Scientist: The target is the CheA histidine kinase from Halobacteria: MGLKVDVRKLDLFNQMAKEGSGTVAENLGQLTGLDATVRTSQINFLDIEDVKTHIGDDKGVGIYVELNEPPYGYVLFLLEPADSKQMASAMMGGMGEPSEGEGFSDMERSAMQEIGNIMTSAFIDGWANVLETTIDMGTPNFVFGPADGIIDEMGGWPDSDLVFVVDSRITVDDGDLGMTVYTFPELEDLVALIQDIDLDTDVAKDTEASDILD

The starting binder is a nanobody, numbered sequentially along its chain: EVQLVESGGGVVQPGGSLRLSCAASGFTDGYISMYWYRQAAGIERELIASILLDGIILYADSVKGRFTISRDNSENTMYLQMNSLRAEDTGLYYCVKIGRSRSGGGGIRARFHWGQGTLVTVSS

This is the structural model for those sequences.
């Protein structure tokens, strides 16, 4: 059975993505001194194998968190390893040199863990404000490895159910660096939260459904 | 209500020492990462020292070897020991933490929280 979504609620999904990603960009700028902007957002309903195929198996850096309250599920920030090292270096004020080779030093991992705390907290709080609720989350995890393997490490995926996926592109320093945010809320819990939202609010009117689907 | 309260600033001669303290309260997360920024007159704020989530410590080159950051988790307090102070260390020193706090509308926001600053003056 497919989920039916009122078109007016698509505007709310767009607002969630914009608010979450925008807050990430602001806080990242404060921490690193880099200019961050949100570029695009898309909404998809995919099974988890299609998500893994889309993401691929190139090496990546994943920063993810599990939500401890509705809508539950996960938030994942996915970065190219070189971009992650550059962000870690920016956070450290350039004081640590990027490690050589493929791996990440203890200092780089710690810097990315701190950046992860900022990004995940900001993103979820943006969601919580749009959904007019509170959302608690776990501690962010840092993973370096094949990108589709990061999805497997998060775990808990339904075998054949669709996952609701919102992806946003955040660019830093005029596009020199970037990341993609993937969110995987538990669909029924998200729908229940959205059904309680008054669609005639100013929040819903600030968002167009076409922005979400592009 | 979230608060960051700095103390320990004052007037000191060049070569002297000061110890700054920052007490944090009202945050709803368990993260202990905290930062020291300073601002001299007419200059942008500068990150000078950090203690990160896992205890990794970072210093700006301008203070490395002279300043020592530490944290007392039982008191949720961060310290900055400043030795061999120079005239160019004069400025407002801010304690900073990123954390989740309740907004006035009931929402929770992860934000940079800044203390009021404590003034350090290094003069002969």
């Amino acid at each position: 059975m497919g989920l039916k979504v009122d078109v007016r609620k698509l505007d709310l999904f767009n607002q969630m993505a914009k608010e979450g990603s925008g807050t990430v960009a602001e806080n990242l700028g404060q921490l690193t001194g880099l200019d961050a902007t949100v570029r695009t957002s898309q909404i998809n309903f995919l099974d988890i194998e299609d998500v893994k195929t889309h993401i691929g198996d190139d090496k990546g850096v994943g920063i993810y968190v599990e939500l401890n309250e509705p809508p539950y599920g996960y938030v994942l920030f996915l970065l190219e390893p070189a971009d992650s090292k550059q962000m870690a270096s920016a956070m450290m004020g350039g004081m640590g040199e990027p490690s050589e080779g493929e791996g990440f030093s203890d200092m780089e991992r710690s810097a990315m863990q701190e950046i992860g705390n900022i990004m995940t907290s900001a993103f979820i709080d943006g969601w919580a404000n749009v959904l007019e609720t509170t959302i608690d989350m776990g501690t962010p995890n840092f993973v370096f490895g094949p990108a589709d393997g990061i999805i497997d490490e998060m775990g808990g995926w339904p075998d054949s159910d669709l996952v609701f996926v919102v992806d946003s592109r955040i660019t830093v320093d005029d596009g020199d660096l970037g990341m993609t945010v993937y969110t995987f809320p538990e669909l029924e819990d998200l729908v229940a939260l959205i059904q309680d939202i008054d669609l005639d609010t100013d929040v819903a009117k600030d968002t167009e459904a076409s922005d979400i689907l592009d | 209500e979230v608060q960051l309260v700095e103390s320990g600033g004052g007037v000191v001669q060049p070569g002297g020492s000061l110890r700054l303290s920052c007490a944090a309260s009202g945050f709803t997360d368990g993260y202990i990462s905290m930062y020291w920024y300073r601002q001299a007159a007419g200059i942008e704020r500068e990150l000078i020292a950090s203690i990160l989530l896992d205890g990794i410590i970072l210093y700006a080159d301008s203070v490395k070897g002279r300043f020592t950051i530490s944290r007392d988790n039982s008191e949720n307090t961060m310290y900055l020991q400043m030795n061999s102070l120079r005239a160019e260390d004069t400025g407002l020193y801010y304690c900073v933490k990123i954390g989740r706090s309740r907004s006035g509308g009931g929402g929770i926001r992860a934000r940079f929280h800044w203390g009021q600053g404590t003034l350090v003056t290094v003069s002969s």

Where do they meet?

Colleague: On a mostly helical surface. The target offers hydrophobic side chains such as Leu31, Met91, Met107 and Ile118, among polar ones such as Asn27, Ser110, Glu114, Ser121 and Asp125. All three of the binder's CDR loops reach it. Every structure and binding effect we discuss is computed, not measured.

Scientist: What does the first step, S33K/A110V, do?

Colleague: It is predicted to diminish binding. In the starting binder, Ser33 of CDR1 hydrogen-bonds to target Glu114, while Ala110 of CDR3 lies against target Ser121 and bonds through its backbone to target Asn27 and Asp125. The variant cannot be placed reliably. Larger side chains may crowd these spots, but neither replacement can be blamed alone. The starting design remains the current lead.

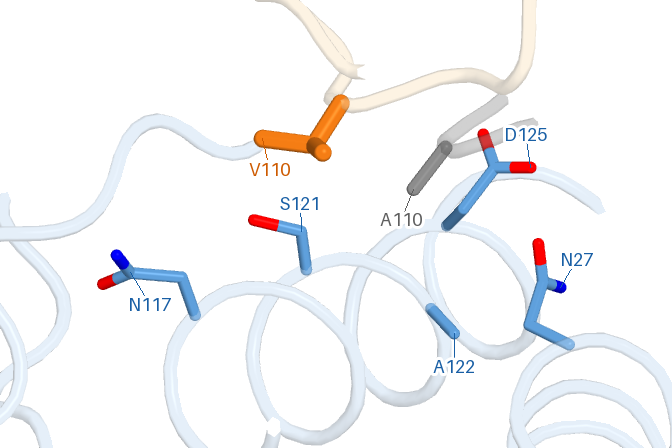
A110V, with the old side chain gray, the new one orange, and target residues including Asn27, Ser121 and Asp125 blue. Only one of the repeated predictions is pictured each time, with dashes for its possible hydrogen bonds; the text goes by what most predictions agree on, which may be fewer bonds.

Scientist: And D54Y, in CDR2?

Colleague: Binding is predicted to diminish, so Asp54 stays in the binder. It hydrogen-bonds to target Ser110, and with tyrosine there is no trustworthy model of the complex. A short carboxylate plausibly meets that hydroxyl in a way a bulky ring cannot.

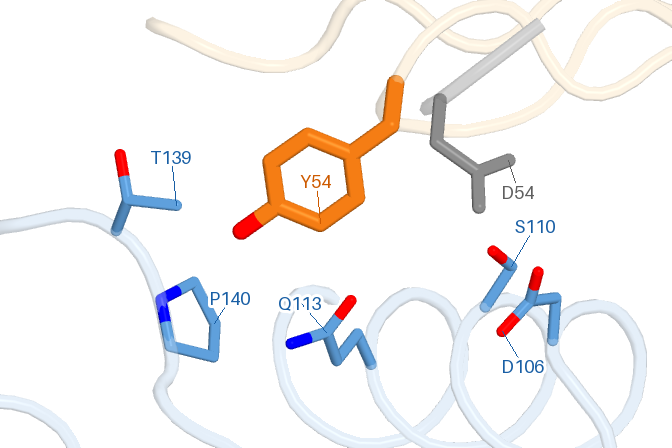
D54Y with target Asp106, Ser110 and Gln113.

Scientist: What about G107R/F112Y, both in CDR3?

Colleague: That pair is also predicted to diminish binding and is dropped. Binder Gly107 only grazes target Asn129, whereas binder Phe112 rests against target Asn27, Gln30 and Leu31. The variant's placement is uncertain. Losing glycine's flexibility could be costly, as could burying a new hydroxyl, and this step cannot separate them.

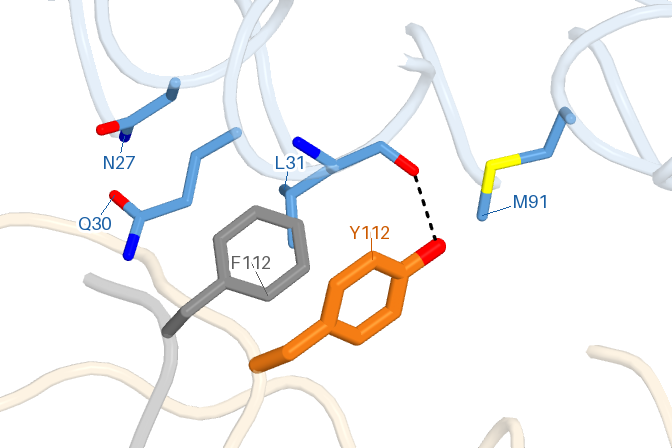
F112Y with target Asn27, Gln30, Leu31 and Met91.

Scientist: How does I98Y fare?

Colleague: It is predicted to boost binding, and the variant becomes the current lead. In CDR3, Ile98 contacts target Ile118. Tyrosine keeps that contact, extends to target Ser121 and hydrogen-bonds to the backbone of Ile118. Elsewhere, binder Leu47 now meets target Met91. The ring seems to cover more of the helix, though the hydroxyl might also contribute.

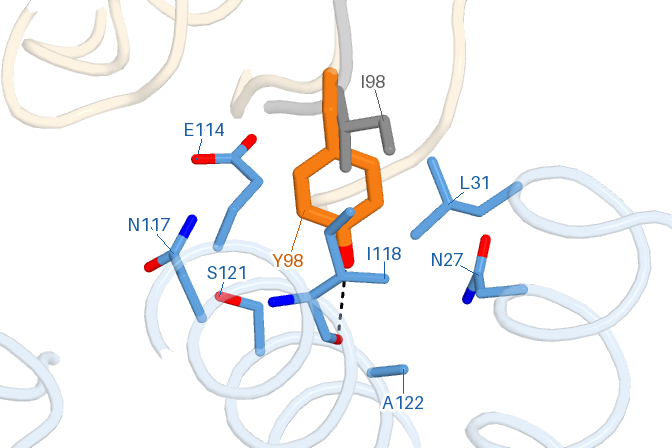
I98Y with target residues including Asn117, Ile118 and Ser121.

Scientist: With Tyr98 in the binder, what comes of R100H/F112L?

Colleague: The prediction is diminished binding, so the current lead stands. Binder Arg100 only brushes target Ser121 here, while binder Phe112 lies against target Asn27, Gln30, Leu31 and Ile118. No dependable arrangement emerges for the variant, so I can't say which CDR3 replacement is responsible.

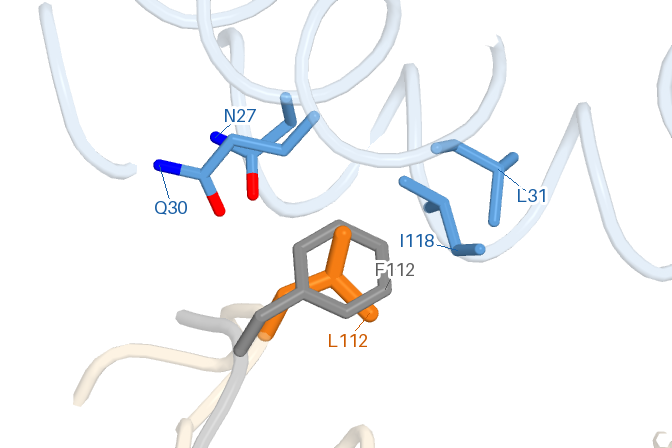
F112L with target Asn27, Gln30, Leu31 and Ile118.

Scientist: And Y35S, in CDR1?

Colleague: It is predicted to diminish binding and is not kept. Binder Tyr35 touches target Leu31 and hydrogen-bonds to target Glu114. Serine also has a hydroxyl, but is probably too short to span the two and offers little hydrophobic surface. That is an inference, since the variant has no reliable placement.

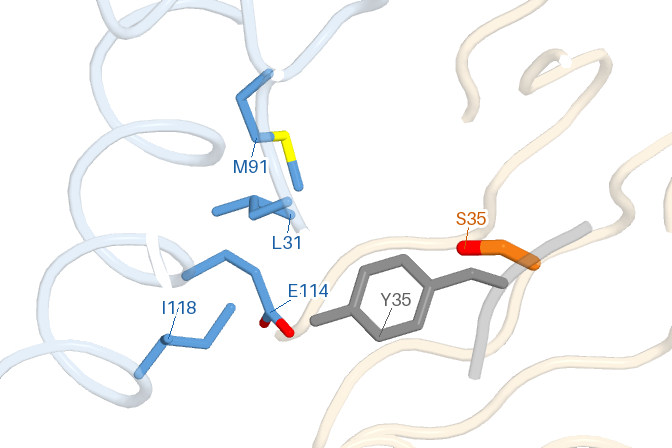
Y35S with target Leu31, Met91, Glu114 and Ile118.

Scientist: What does I56L do?

Colleague: Predicted binding stays about the same. In CDR2, leucine keeps isoleucine's contact with target Ser110 and adds target Met107. Meanwhile binder Tyr37 loses a hydrogen bond to the backbone of target Leu31, and binder Leu47 leaves target Met91. The gain and losses may cancel, and the current lead keeps isoleucine.

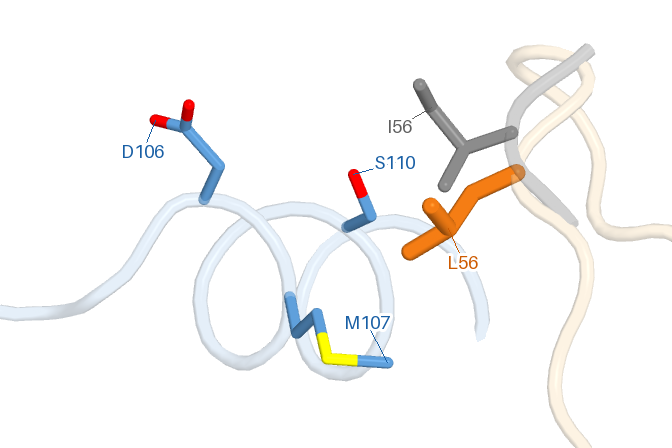
I56L with target Asp106, Met107 and Ser110.

Scientist: How about R100H/R109D?

Colleague: Again binding is predicted to change little, and neither replacement is carried forward. Binder Arg100 has only a glancing contact with target Ser121, and histidine makes no lasting one. Binder Arg109 lies against target Asp125, which aspartate hardly reaches. Contacts from binder Tyr37, Leu47 and Trp114 also disappear. These losses don't explain the even result, though neither arginine appears essential in this design.

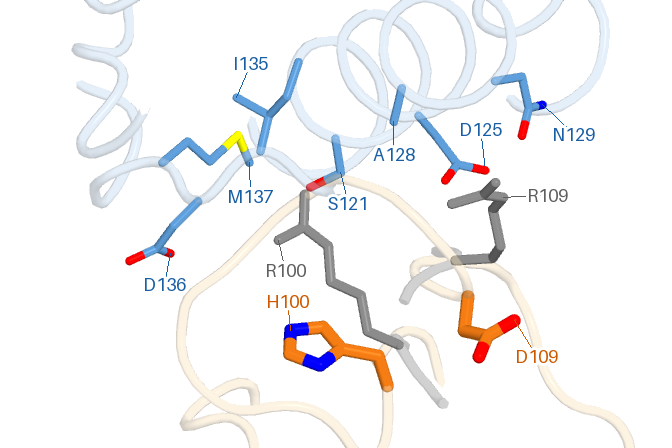
R100H/R109D with target residues including Ser121, Asp125 and Asn129.

Scientist: What happens with Y98V/A110H?

Colleague: This step is predicted to diminish binding and is set aside. Valine cannot supply the ring that binder Tyr98 lays against target Ile118 and Ser121, or its hydrogen bond. Histidine adds bulk where binder Ala110 sits lightly beside target Ser121 and Asp125. Either could matter, and the modelled complex is too uncertain to decide.

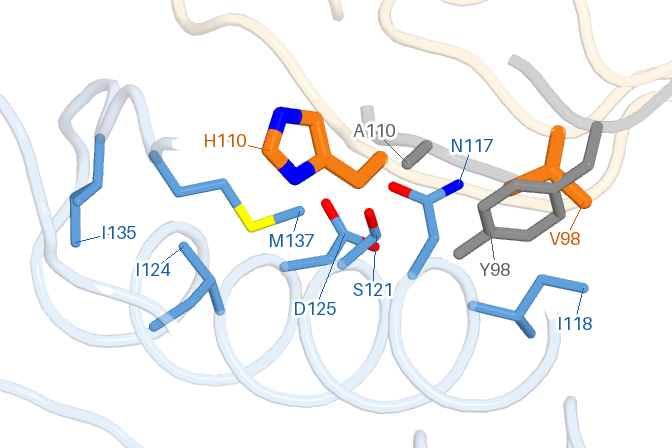
Y98V/A110H with target residues including Ile118, Ser121 and Asp125.

Scientist: And L52W/I56A, in CDR2?

Colleague: Together they are predicted to boost binding, and both enter the current lead. Binder Leu52 contacts target Ser110 and Glu114. Tryptophan keeps those and adds target Met91, Met107 and Ala111, while binder Ala56 largely withdraws from target Ser110. The gain comes despite lost contacts from binder Tyr37 and Leu47. Flexible methionines fit well around a broad ring, and alanine may make room for it, but neither replacement is tested alone.

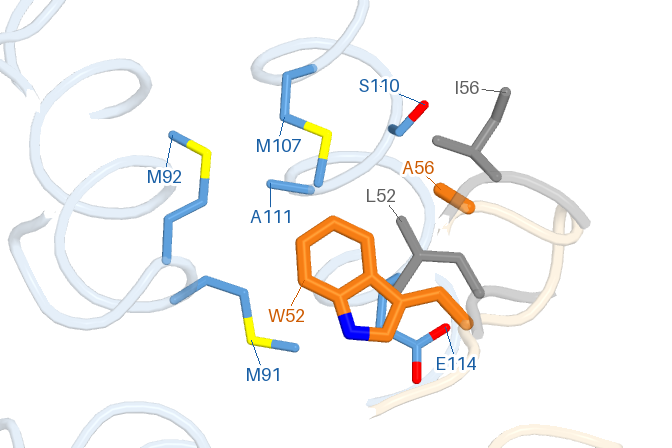
L52W/I56A with target residues including Met91, Met107, Ser110 and Glu114.

Scientist: From there, what does Y35L/Y98W give?

Colleague: About the same predicted binding, so both tyrosines stay. Binder Leu35 loses tyrosine's contacts with target Leu31 and Glu114. Binder Trp98 still lies against target Ile118 and Ser121 and bonds to target Asn27, as Tyr98 does in the current lead, but lacks the backbone bond to Ile118. A few contacts elsewhere also go. Tryptophan may offset a loss at position 35, or leucine may be tolerated where serine is not.

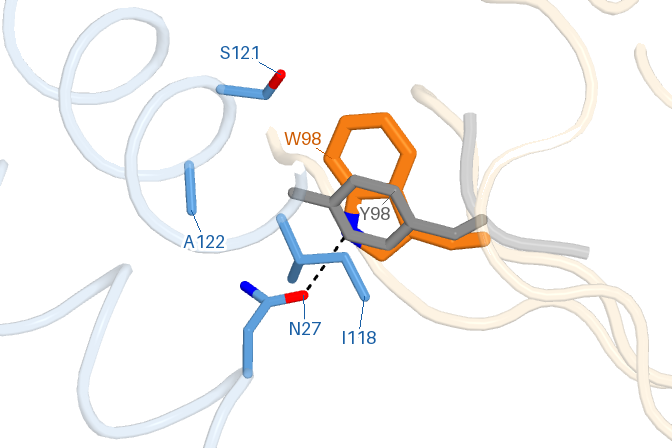
Y98W with target Asn27, Ile118, Ser121 and Ala122.

Scientist: What about Y31G/Y98F?

Colleague: The pair is predicted to boost binding and is carried forward. In CDR1, Tyr31 contacts target Asn117 and hydrogen-bonds to target Ser121, while glycine makes no stable contact. Binder Phe98 stays against target Ile118 and Ser121 but gives up tyrosine's hydrogen bonds. The contacts don't explain the gain, and neither replacement can take sole credit. It does suggest that position 98 can do without a hydroxyl.

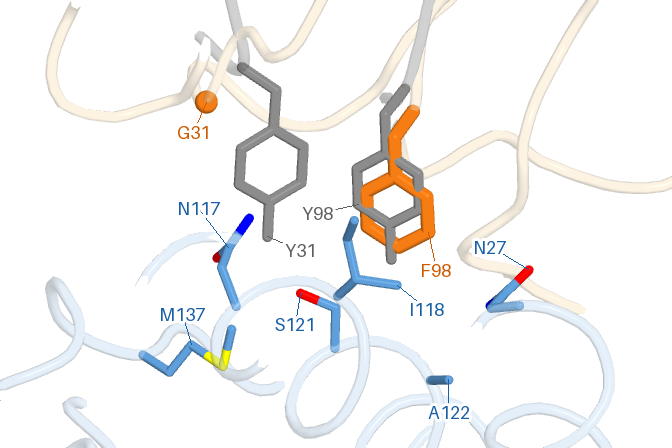
Y31G/Y98F with target residues including Asn27, Asn117, Ile118 and Ser121.

Scientist: How does F112L do by itself?

Colleague: It is predicted to boost binding, giving a new current lead. Binder Leu112 loses phenylalanine's contact with target Ile118 but keeps target Asn27, Gln30 and Leu31, and its backbone now bonds to Asn27. In the binder's framework, Tyr37 gains a hydrogen bond to the backbone of target Gln30, and Trp114 bonds to that residue too. The smaller side chain may let this edge settle closer. The earlier result with R100H/F112L could reflect the histidine or the different surrounding residues.

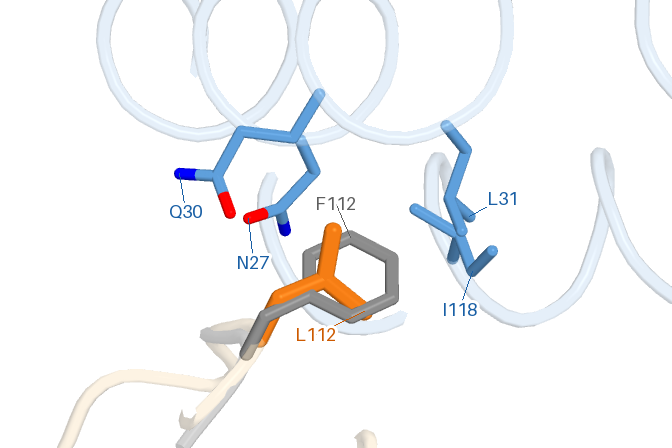
F112L beside target Asn27, Gln30, Leu31 and Ile118.

Scientist: And F98I, which restores the starting residue?

Colleague: Predicted binding diminishes, so the binder keeps Phe98. Its ring covers target Asn117, Ile118 and Ser121, whereas isoleucine meets target Leu31 and Ile118. The loop's other contacts shift too: the salt bridge to target Asp125 passes from binder Arg100 to Arg109, and binder Ile108 loses its backbone bond to target Asn129. Together with I98Y, this suggests a preference for a ring here.

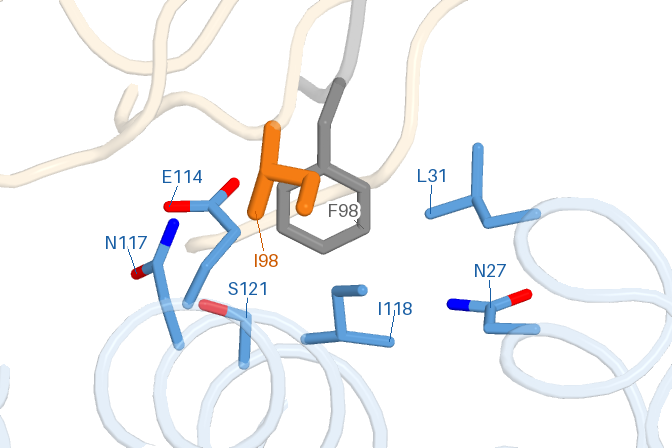
F98I with target residues including Leu31, Asn117, Ile118 and Ser121.

Scientist: What is the effect of I57F?

Colleague: It is predicted to diminish binding and is left out. Ile57 of CDR2 only skims target Met107, and phenylalanine finds no steady partner. Binder Arg109 gains a bond to target Thr23, but binder Tyr37, Leu53 and Phe98 lose contacts with target Gln30, Pro140 and Asn117, respectively. The effect may be indirect, through the shape of CDR2.

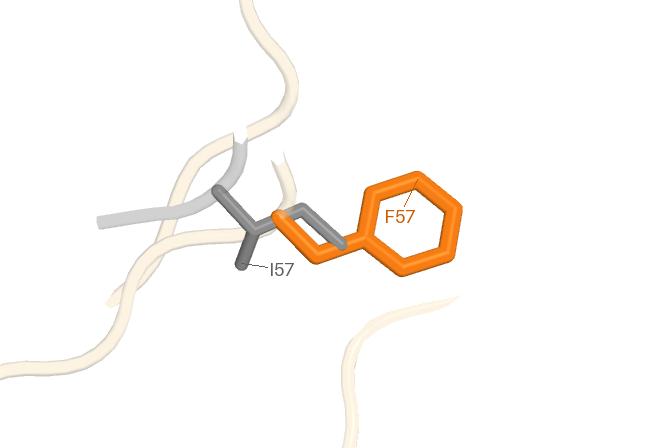
I57F, with no target residue near enough to be drawn.

Scientist: How about F98H?

Colleague: Binding is predicted to hold roughly level, and the current lead is unchanged. Binder His98 keeps the contact with target Ile118, loses target Asn117 and hydrogen-bonds to target Ser121, against which phenylalanine simply rests. A smaller, polar ring can apparently trade some surface for a hydrogen bond.

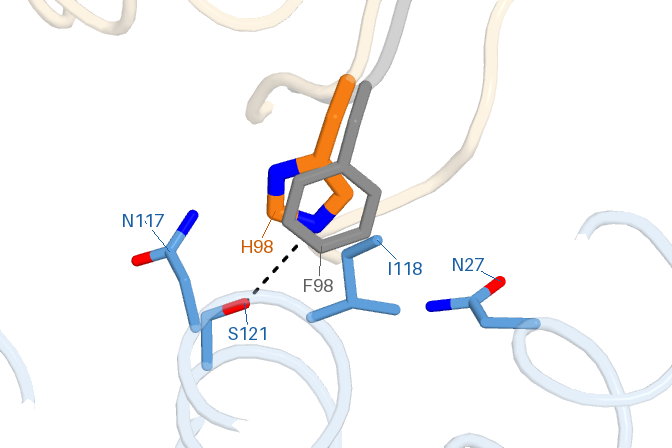
F98H with target Asn27, Asn117, Ile118 and Ser121.

Scientist: What does R100H/G107L do?

Colleague: Diminished binding is the prediction, so neither is kept. In the current lead, Arg100 forms a salt bridge with target Asp125, which the shorter, mostly neutral histidine scarcely reaches. Binder Leu107 meets target Asn129 more fully than glycine does, but binder Phe98 loses target Asn117, and binder Leu112 loses target Asn27. The lost bridge may matter, since Arg100 has none to lose in the neutral R100H/R109D step, but the leucine could also be responsible.

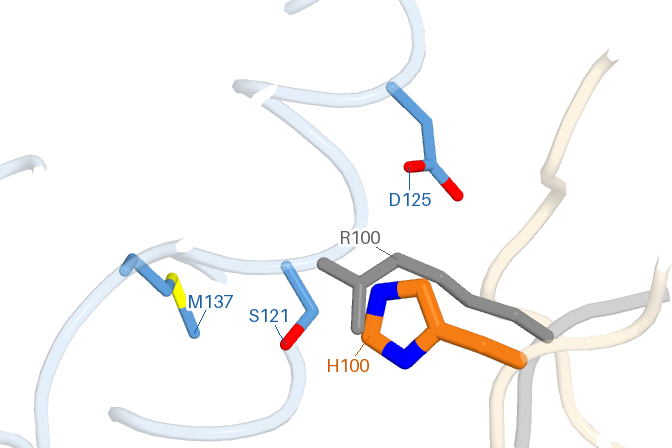
R100H with target Ser121, Asp125 and Met137.

Scientist: And I108N?

Colleague: This replacement is predicted to diminish binding, and the current lead stands. In CDR3, Ile108 bonds through its backbone to target Asn129. Asparagine loses that bond and lies only loosely near target Asp125 and Thr134. Binder Arg109 gains a backbone bond to target Asp125, but binder Tyr37, Phe98 and Arg100 lose contacts. Because asparagine has the same backbone, isoleucine presumably helps by positioning the loop.

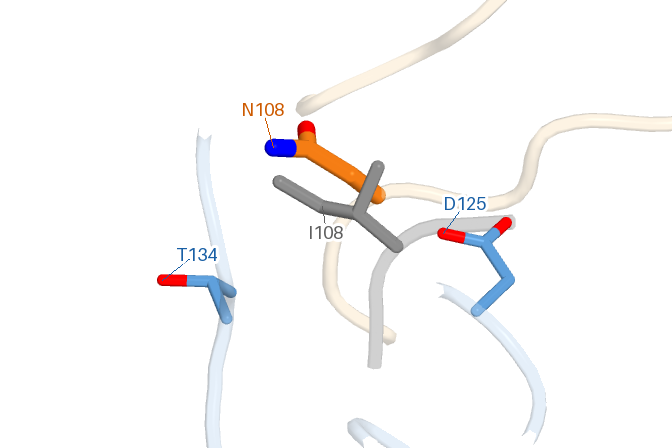
I108N with target Asp125 and Thr134, the old binder laid onto the new pose.

Scientist: Which design ranks best overall?

Colleague: The one carrying Y31G/L52W/I56A/I98F/F112L relative to the start. It is predicted to bind far better than the starting design, with a confidently modelled interface. Its sequence is: EVQLVESGGGVVQPGGSLRLSCAASGFTDGGISMYWYRQAAGIERELIASIWLDGAILYADSVKGRFTISRDNSENTMYLQMNSLRAEDTGLYYCVKFGRSRSGGGGIRARLHWGQGTLVTVSS

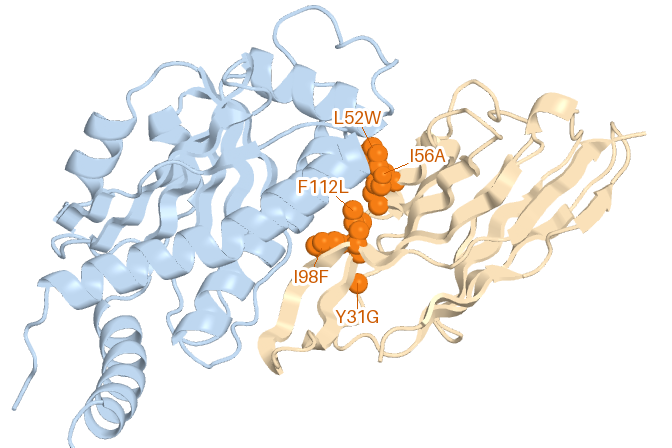
The whole final complex, with the target pale blue, the binder pale orange and side chains that differ from the start as orange spheres.

Scientist: So what does this target want from a binder?

Colleague: The predictions favor an aromatic ring at binder position 98, against target Ile118 and Ser121, with phenylalanine and histidine about equal. They favor tryptophan at binder position 52, paired with alanine at 56, facing target Met91 and Met107. In that setting, with glycine at binder position 31, leucine at 112 suits target Asn27, Gln30 and Leu31.

Polar contacts surround these. Binder Ser33 and Tyr35 bond to target Glu114, binder Asp54 to target Ser110, and framework Tyr37 and Trp114 to target Gln30. Binder Arg100, Arg109 and Arg111 pair with target Asp125, Glu19 and Glu26, respectively, though no step isolates their worth.

In the binder, the predictions argue against serine at 35, tyrosine at 54, phenylalanine at 57, isoleucine at 98 and asparagine at 108. More tentatively, since the evidence comes from paired replacements, they favor keeping positions 33, 107 and 110 small.